Designing a minibinder against MraZ

The binder covers a largely helical surface of the transcriptional regulator MraZ from an Actinomycetes bacterium. Several helical segments, together with neighboring strands and loops, present a mix of hydrophobic side chains, small residues and exposed backbone.

Target sequence: MVFTGTYERSLDGKGRLVLPPKHRAKLPMGGYLTPHAGCLALFPTDVFEEMLSHMREQVRAGELERAALVGASTSAEEVELDAQGRIVLPPRLRSFAALENEVVVTGVYDHVEIWSAASWQLASDSFTDSAVTVFANGRGV

Starting binder, 69 residues: SREEYERAAREFERVARELVKKHAPDNEKLKGVSPQVLAPFLAANSGVSSEEAARLEAAQYRAFLAQRQ

Predicted structure:
Amino acid sequence: MVFTGTYERSLDGKGRLVLPPKHRAKLPMGGYLTPHAGCLALFPTDVFEEMLSHMREQVRAGELERAALVGASTSAEEVELDAQGRIVLPPRLRSFAALENEVVVTGVYDHVEIWSAASWQLASDSFTDSAVTVFANGRGV
Amino acid sequence: SREEYERAAREFERVARELVKKHAPDNEKLKGVSPQVLAPFLAANSGVSSEEAARLEAAQYRAFLAQRQ
Repeated sequence: MVFTGTYERSLDGKGRLVLPPKHRAKLPMGGYLTPHAGCLALFPTDVFEEMLSHMREQVRAGELERAALVGASTSAEEVELDAQGRIVLPPRLRSFAALENEVVVTGVYDHVEIWSAASWQLASDSFTDSAVTVFANGRGV
Repeated sequence: SREEYERAAREFERVARELVKKHAPDNEKLKGVSPQVLAPFLAANSGVSSEEAARLEAAQYRAFLAQRQ
């Protein structure tokens, strides 16, 4: 299951986000919304459960502190789609990612990321240039 | 607590500013930009090492978790 595509969206007055149709089709039951590299990540349930299972194994192996697993588990919010394909972005998570009215929703392989429009504008030229280099050099084509 | 949050928030900003100074010192668009807006830009920056990105994310996460107290 692969998430791709970048979409501009506006949050409504209750902090709800209409998921793009292509992303929504791969998240029919919603998933888990977490802090992630300064943005928000929306993981399918099975992907998130696998991430926590892997972290638990790292804790058992002494490669990760148990406090990190607890922090990840308690910071995630389960979100469901409403009848119109919207999810509610909790206020604390919106504050973490500096989300305002305008956001960018983008697929990143196994999850969806939600960026503030301001953060995306700073970063996005770098993403485009890197992809052009890869495809122009025949690595992706 | 509020004191723990404020300390963690100052550390997050300090780390973010340090990385801007190191990796994008001449980028005037970043002047006055909040650490929360800078964080995903810095995490995506190819010049920022995985260790530096992890340090920034940890600082932001500590502030986030302290806010719950």

Nothing here was measured: both the structures and the outcomes come from computation. Each design adds mutations to the incumbent, the best design so far, and is compared with it. Mutated positions always belong to the binder.

Design 1. Q to K at position 36 and F to A at position 41 are predicted to be strongly deleterious. Both sit in helix 2, where Q36 only grazes the target around S95 and A98, and F41 rests against target L122 and A123. The mutations add a charge and remove an aromatic ring, but no reliable complex emerges to show which matters.

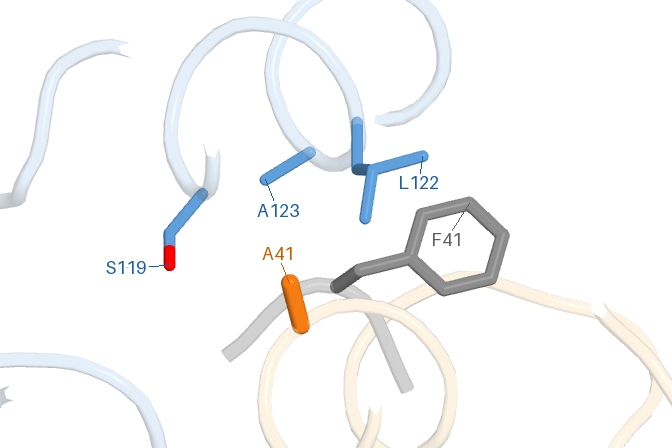
F to A at position 41 near target S119, L122 and A123, with the old side chain gray, the new one orange and target residues blue. Each close-up shows one of several predicted models, with close polar atoms joined by dashes; the text counts only contacts that most of the models share.

Design 2. Q to K at position 36, F to A at position 41 and Y to H at position 61 score far below the incumbent. In helix 3, Y61 hydrogen-bonds to target S75 and the backbone of G71 and A72. Histidine can also form hydrogen bonds, with a shorter reach, but adding it does not rescue the previous pair.

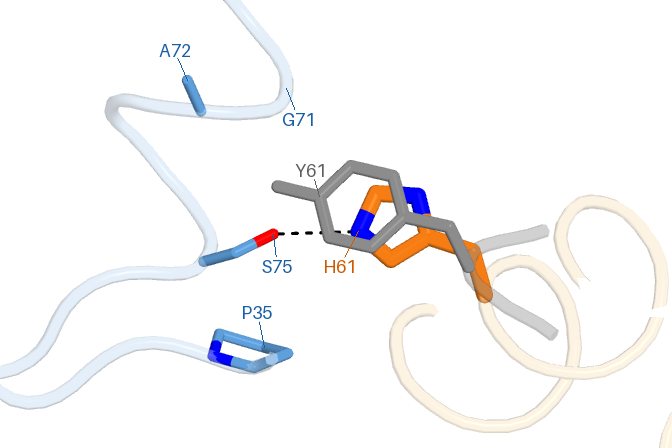
Y to H at position 61, with target P35, G71, A72 and S75.

Design 3. V to I at position 33 with V to L at position 37 is expected to hurt binding. Loop position 33 brushes target L122 either way. L37 keeps its backbone hydrogen bond to target S119, while its packing shifts from A118 and S119 to A98 and A118. Binder F64 loses target L93, but these modest changes do not clearly explain the decline.

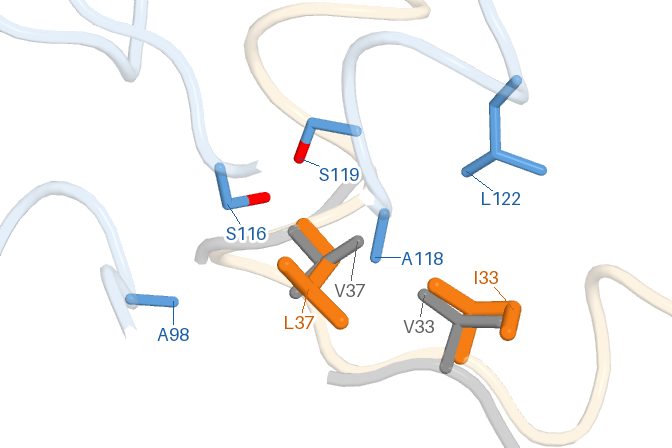
V to L at position 37 and V to I at position 33, near target A98, A118, S119 and L122.

Design 4. With V to L at position 37, F to A at position 41 and Y to H at position 61, predicted binding is improved. L37 again reaches target A98, and A41 still touches target L122 and A123 despite its size. H61 gives up the bonds to target backbone, keeps the one to S75 and adds packing on P35. Binder L65 gains target G71, while binder L30 and P40 lose target L122 and S119, respectively. Smaller side chains at 41 and 61 may let the helices settle differently, but each mutation has also appeared in a poorer design, so the credit goes to the combination. This becomes the incumbent.

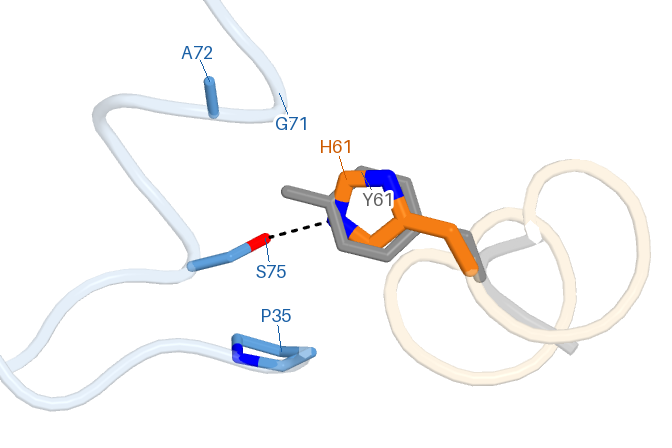
Y to H at position 61 beside target P35, G71, A72 and S75.

Design 5. A to V at position 43, Q to L at position 60 and F to D at position 64 are predicted to diminish binding sharply. The binder has no dependable placement. A43 hardly meets the target, but in helix 3, Q60 bonds to the backbone of target F96, and F64 nestles among target P35, S75, R92, L93 and F96. Leucine cannot make that bond, and aspartate probably suits this largely nonpolar pocket poorly.

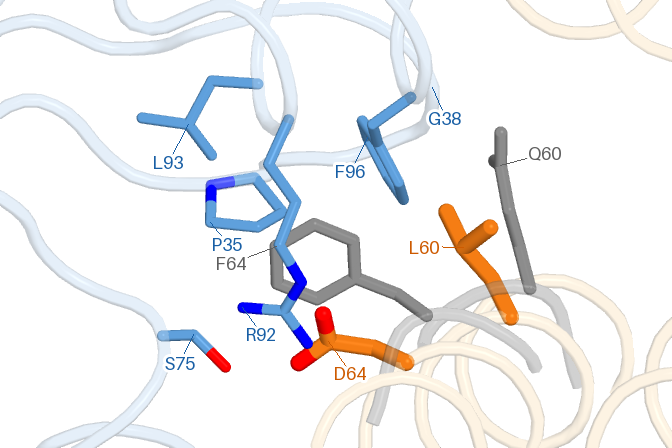
F to D at position 64 and Q to L at position 60, overlaid on the earlier pose, with target P35, R92, L93 and F96.

Design 6. P to T at position 40, A to W at position 44 and Q to W at position 60 are expected to hurt badly. P40 and A44 both lie against target W115, with P40 also on G38. Tryptophans may crowd the interface, and Q60's amide is gone again, though without a trustworthy pose these remain guesses.

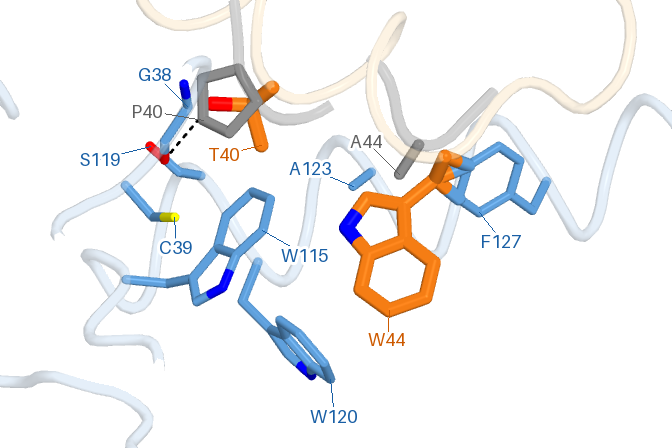
P to T at position 40 and A to W at position 44, near target G38, W115 and F127.

Design 7. Predicted binding is greatly reduced by L to K at position 37, E to V at position 57 and Q to R at position 67. No convincing complex forms. Lysine puts a charge where leucine meets target A98 and A118, and valine cannot keep E57's hydrogen bond to the backbone of target A37. R67 might also repel target R92, which Q67 just skims.

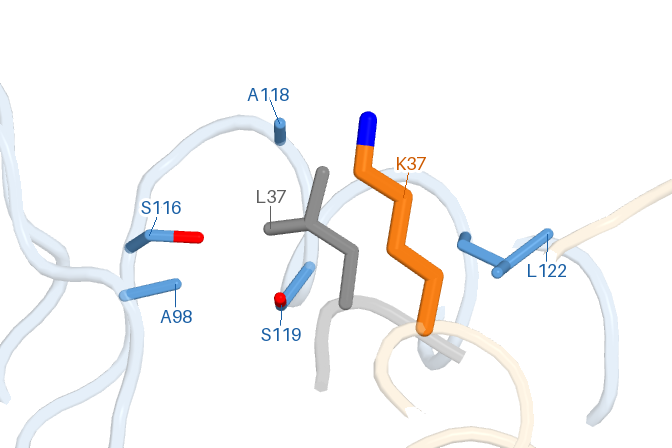
L to K at position 37, with target A98, A118 and S119.

Design 8. L to S at position 37, S to P at position 46 and Q to R at position 60 score well below the incumbent, with no settled pose. Serine offers the target's alanines little nonpolar surface, and arginine may be too long to reproduce Q60's bond. S46 has no lasting target contact, though proline could reshape its loop.

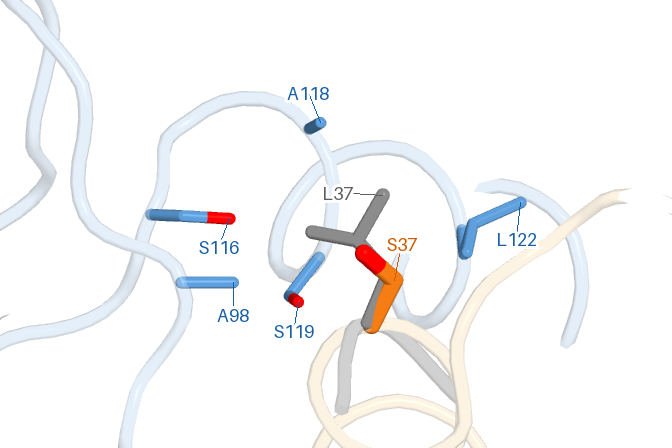
L to S at position 37, superposed on the earlier pose, with target A98, A118 and S119.

Design 9. A to K at position 39 and F to M at position 64 are predicted to be highly deleterious. The docking becomes uncertain. A39 sits at the edge of target A37 and G38, where lysine may lack room. Methionine is hydrophobic, but its flexible chain may fill the pocket by target L93 and F96 less well than a flat ring.

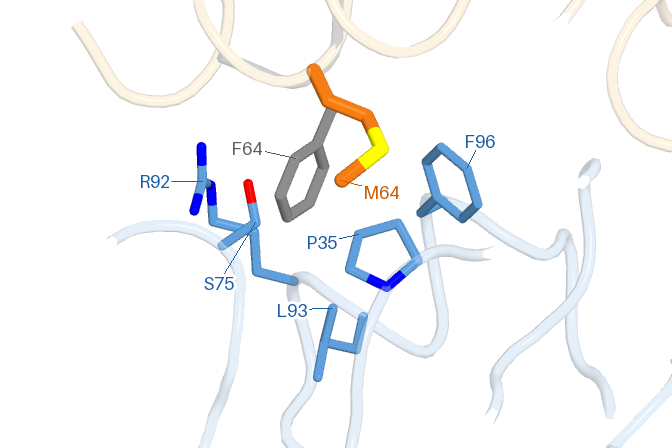
F to M at position 64, placed on the earlier pose, among target P35, S75, R92, L93 and F96.

Design 10. K to E at position 21 and Q to K at position 36 are predicted to boost binding. Position 21, in helix 1, stays off the interface. Where Q36 made only glancing contact, K36 hydrogen-bonds to the side chain and backbone of target S95 and packs on A98. Binder H61 loses target P35. The lysine's reach is a plausible source of the gain, although E21 may contribute indirectly. K36 was also in designs 1 and 2, so any benefit seems to depend on the rest of the binder. Both mutations pass into the new incumbent.

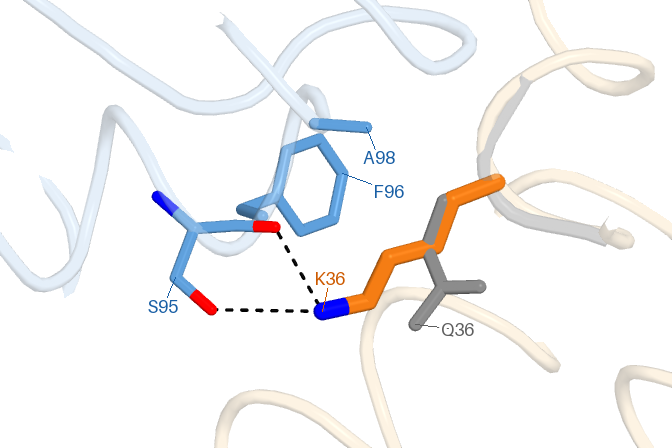
Q to K at position 36, with target S95, F96 and A98.

Design 11. L to Q at position 37 and A to G at position 39 are expected to hurt severely, leaving no credible pose. Glutamine is near leucine in size but brings a polar tip to target A98 and A118. Glycine may loosen helix 2 where it passes target G38.

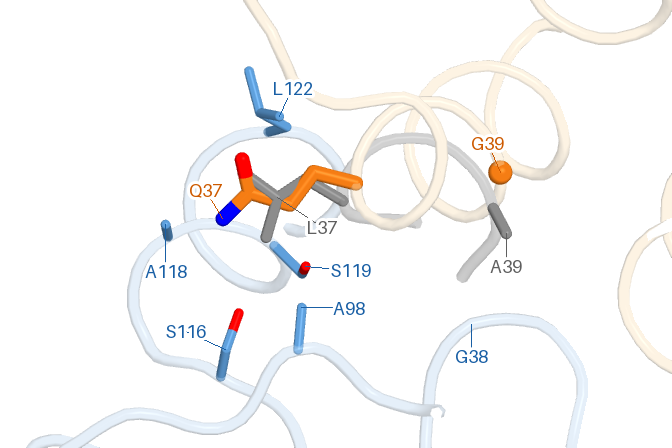
L to Q at position 37 and A to G at position 39, near target G38, A98 and A118.

Design 12. For L to T at position 30, L to Y at position 37 and Q to I at position 60, predicted binding is much reduced. The binding mode is unresolved. Loop residue L30 now leans on target F127, and threonine offers less hydrophobic surface. Tyrosine may be too bulky beside target A98 and A118, while isoleucine cannot bond to the target's F96 backbone.

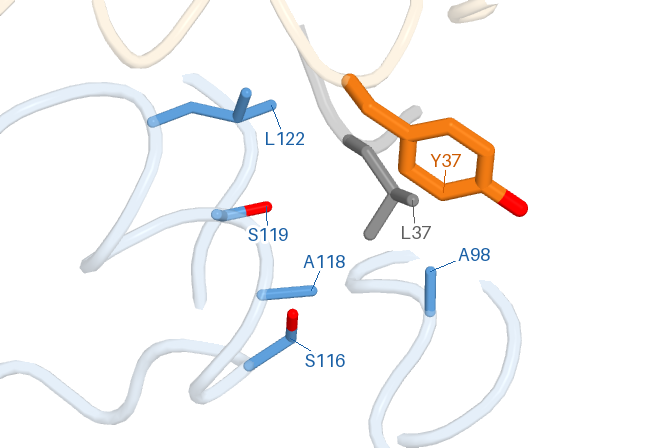
L to Y at position 37, overlaid on the earlier pose, with target A98, A118 and S119.

Design 13. P to A at position 40, H to L at position 61 and F to Y at position 64 score far below the incumbent. No firm pose results. Alanine removes the proline ring from target G38 and W115, and leucine cannot hydrogen-bond to target S75. Tyrosine keeps an aromatic ring, but its hydroxyl may not fit the pocket.

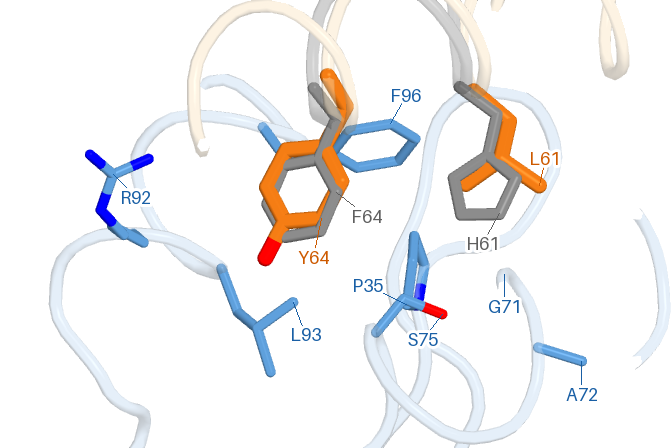
F to Y at position 64 and H to L at position 61, with target G71, S75, L93 and F96.

Design 14. N to F at position 27, K to V at position 29 and Q to I at position 60 are predicted to diminish binding greatly. The complex is poorly defined. K29 has no stable target partner, but loop residue N27 bonds to target S126, and Q60 to the target's F96 backbone. Nonpolar replacements could leave both polar partners unsatisfied.

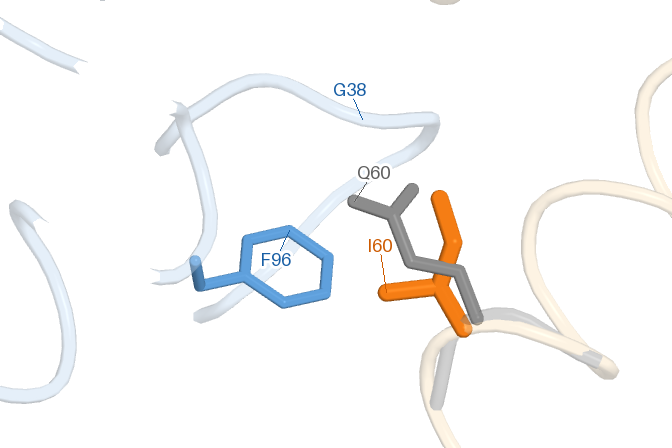
Q to I at position 60, superposed on the earlier pose, beside target G38 and F96.

Design 15. L to Q at position 37, L to F at position 38 and E to N at position 57 are predicted to be markedly deleterious, with no dependable pose. Glutamine again replaces leucine's nonpolar contact. Shorter, neutral asparagine may miss the backbone of target A37. L38 only brushes target L122, so its contacts say little about phenylalanine.

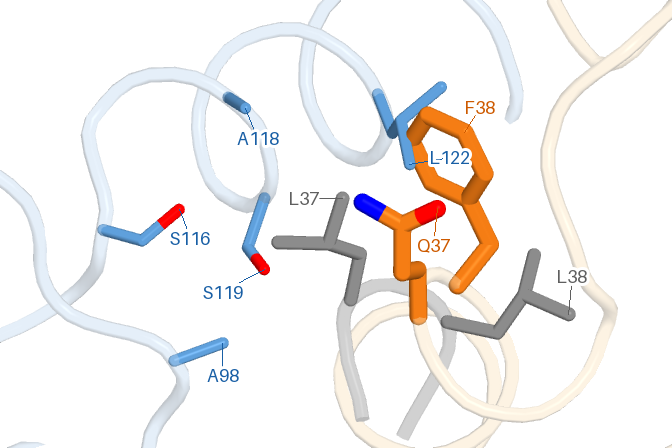
L to Q at position 37 and L to F at position 38, placed on the earlier pose, near target A98, A118 and L122.

Design 16. N to S at position 27, L to E at position 38 and A to S at position 39 are expected to hurt considerably. The binder's placement is again uncertain. Serine at 27 may fall short of target S126. Positions 38 and 39 scarcely touch the target, so any harm there might come through the binder's own fold.

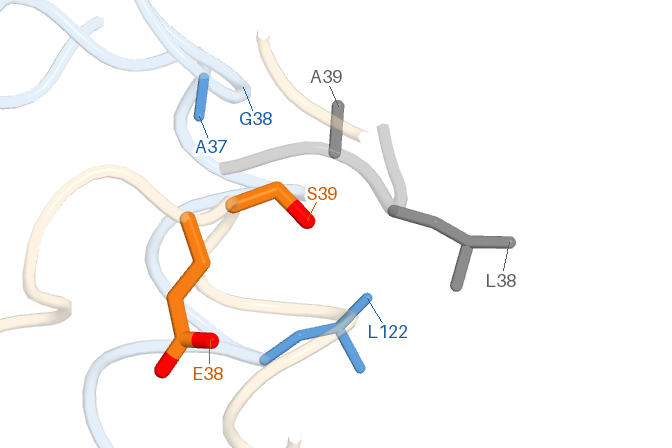
A to S at position 39 and L to E at position 38, with target A37, G38 and L122.

Design 17. K to L at position 29 with F to R at position 64 scores far below the incumbent and yields no reliable complex. Position 29 lacks a persistent contact, making 64 the likelier cause. Arginine removes the ring from its pocket and puts a positive charge near target R92.

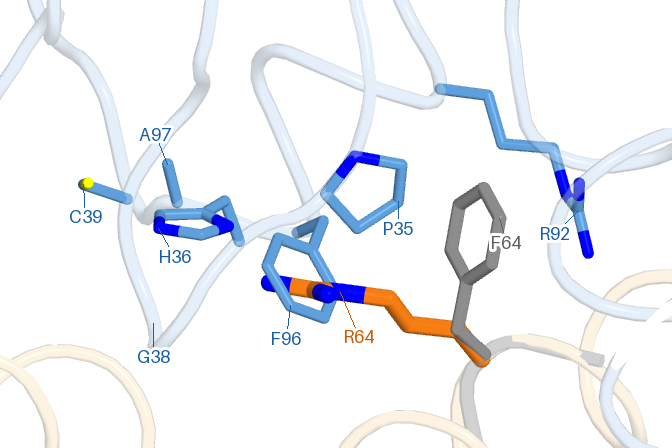
F to R at position 64, overlaid on the earlier pose, near target P35, R92 and F96.

Design 10 is the best overall, scoring far above the start with a confidently predicted interface. It carries K to E at position 21, Q to K at position 36, V to L at position 37, F to A at position 41 and Y to H at position 61.

Final binder: SREEYERAAREFERVARELVEKHAPDNEKLKGVSPKLLAPALAANSGVSSEEAARLEAAQHRAFLAQRQ

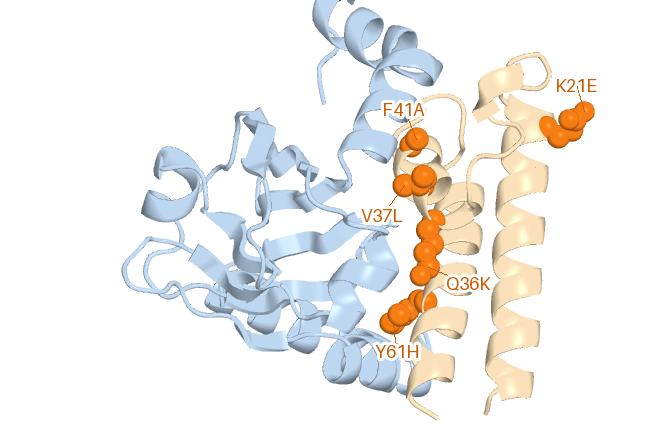
The final complex, with the target pale blue, the binder pale orange and side chains that differ from the start as orange spheres.

Mutations always came in groups, so preferences at single positions are inferences. On binder helix 2, the predictions favor a medium-sized aliphatic residue at 37, against target A98 and A118, and compact residues at 40 and 44, against target W115. Alongside L37 and H61, alanine suffices at 41, and a lysine at 36 can reach target S95. Binder L30, A41, L42 and N45 cover target F127, and binder N27 bonds to target S126.

On helix 3, the predictions favor phenylalanine at 64, in the pocket around target P35, R92, L93 and F96. They also favor polar side chains of the right reach: E57 for the target's A37 backbone, Q60 for its F96 backbone and H61 for its S75. They argue against polar, charged or aromatic residues at 37, extra bulk facing target W115, and nonpolar replacements for the hydrogen-bonding residues. Even close substitutes for F64, such as methionine and tyrosine, appear only in designs with much weaker predicted binding.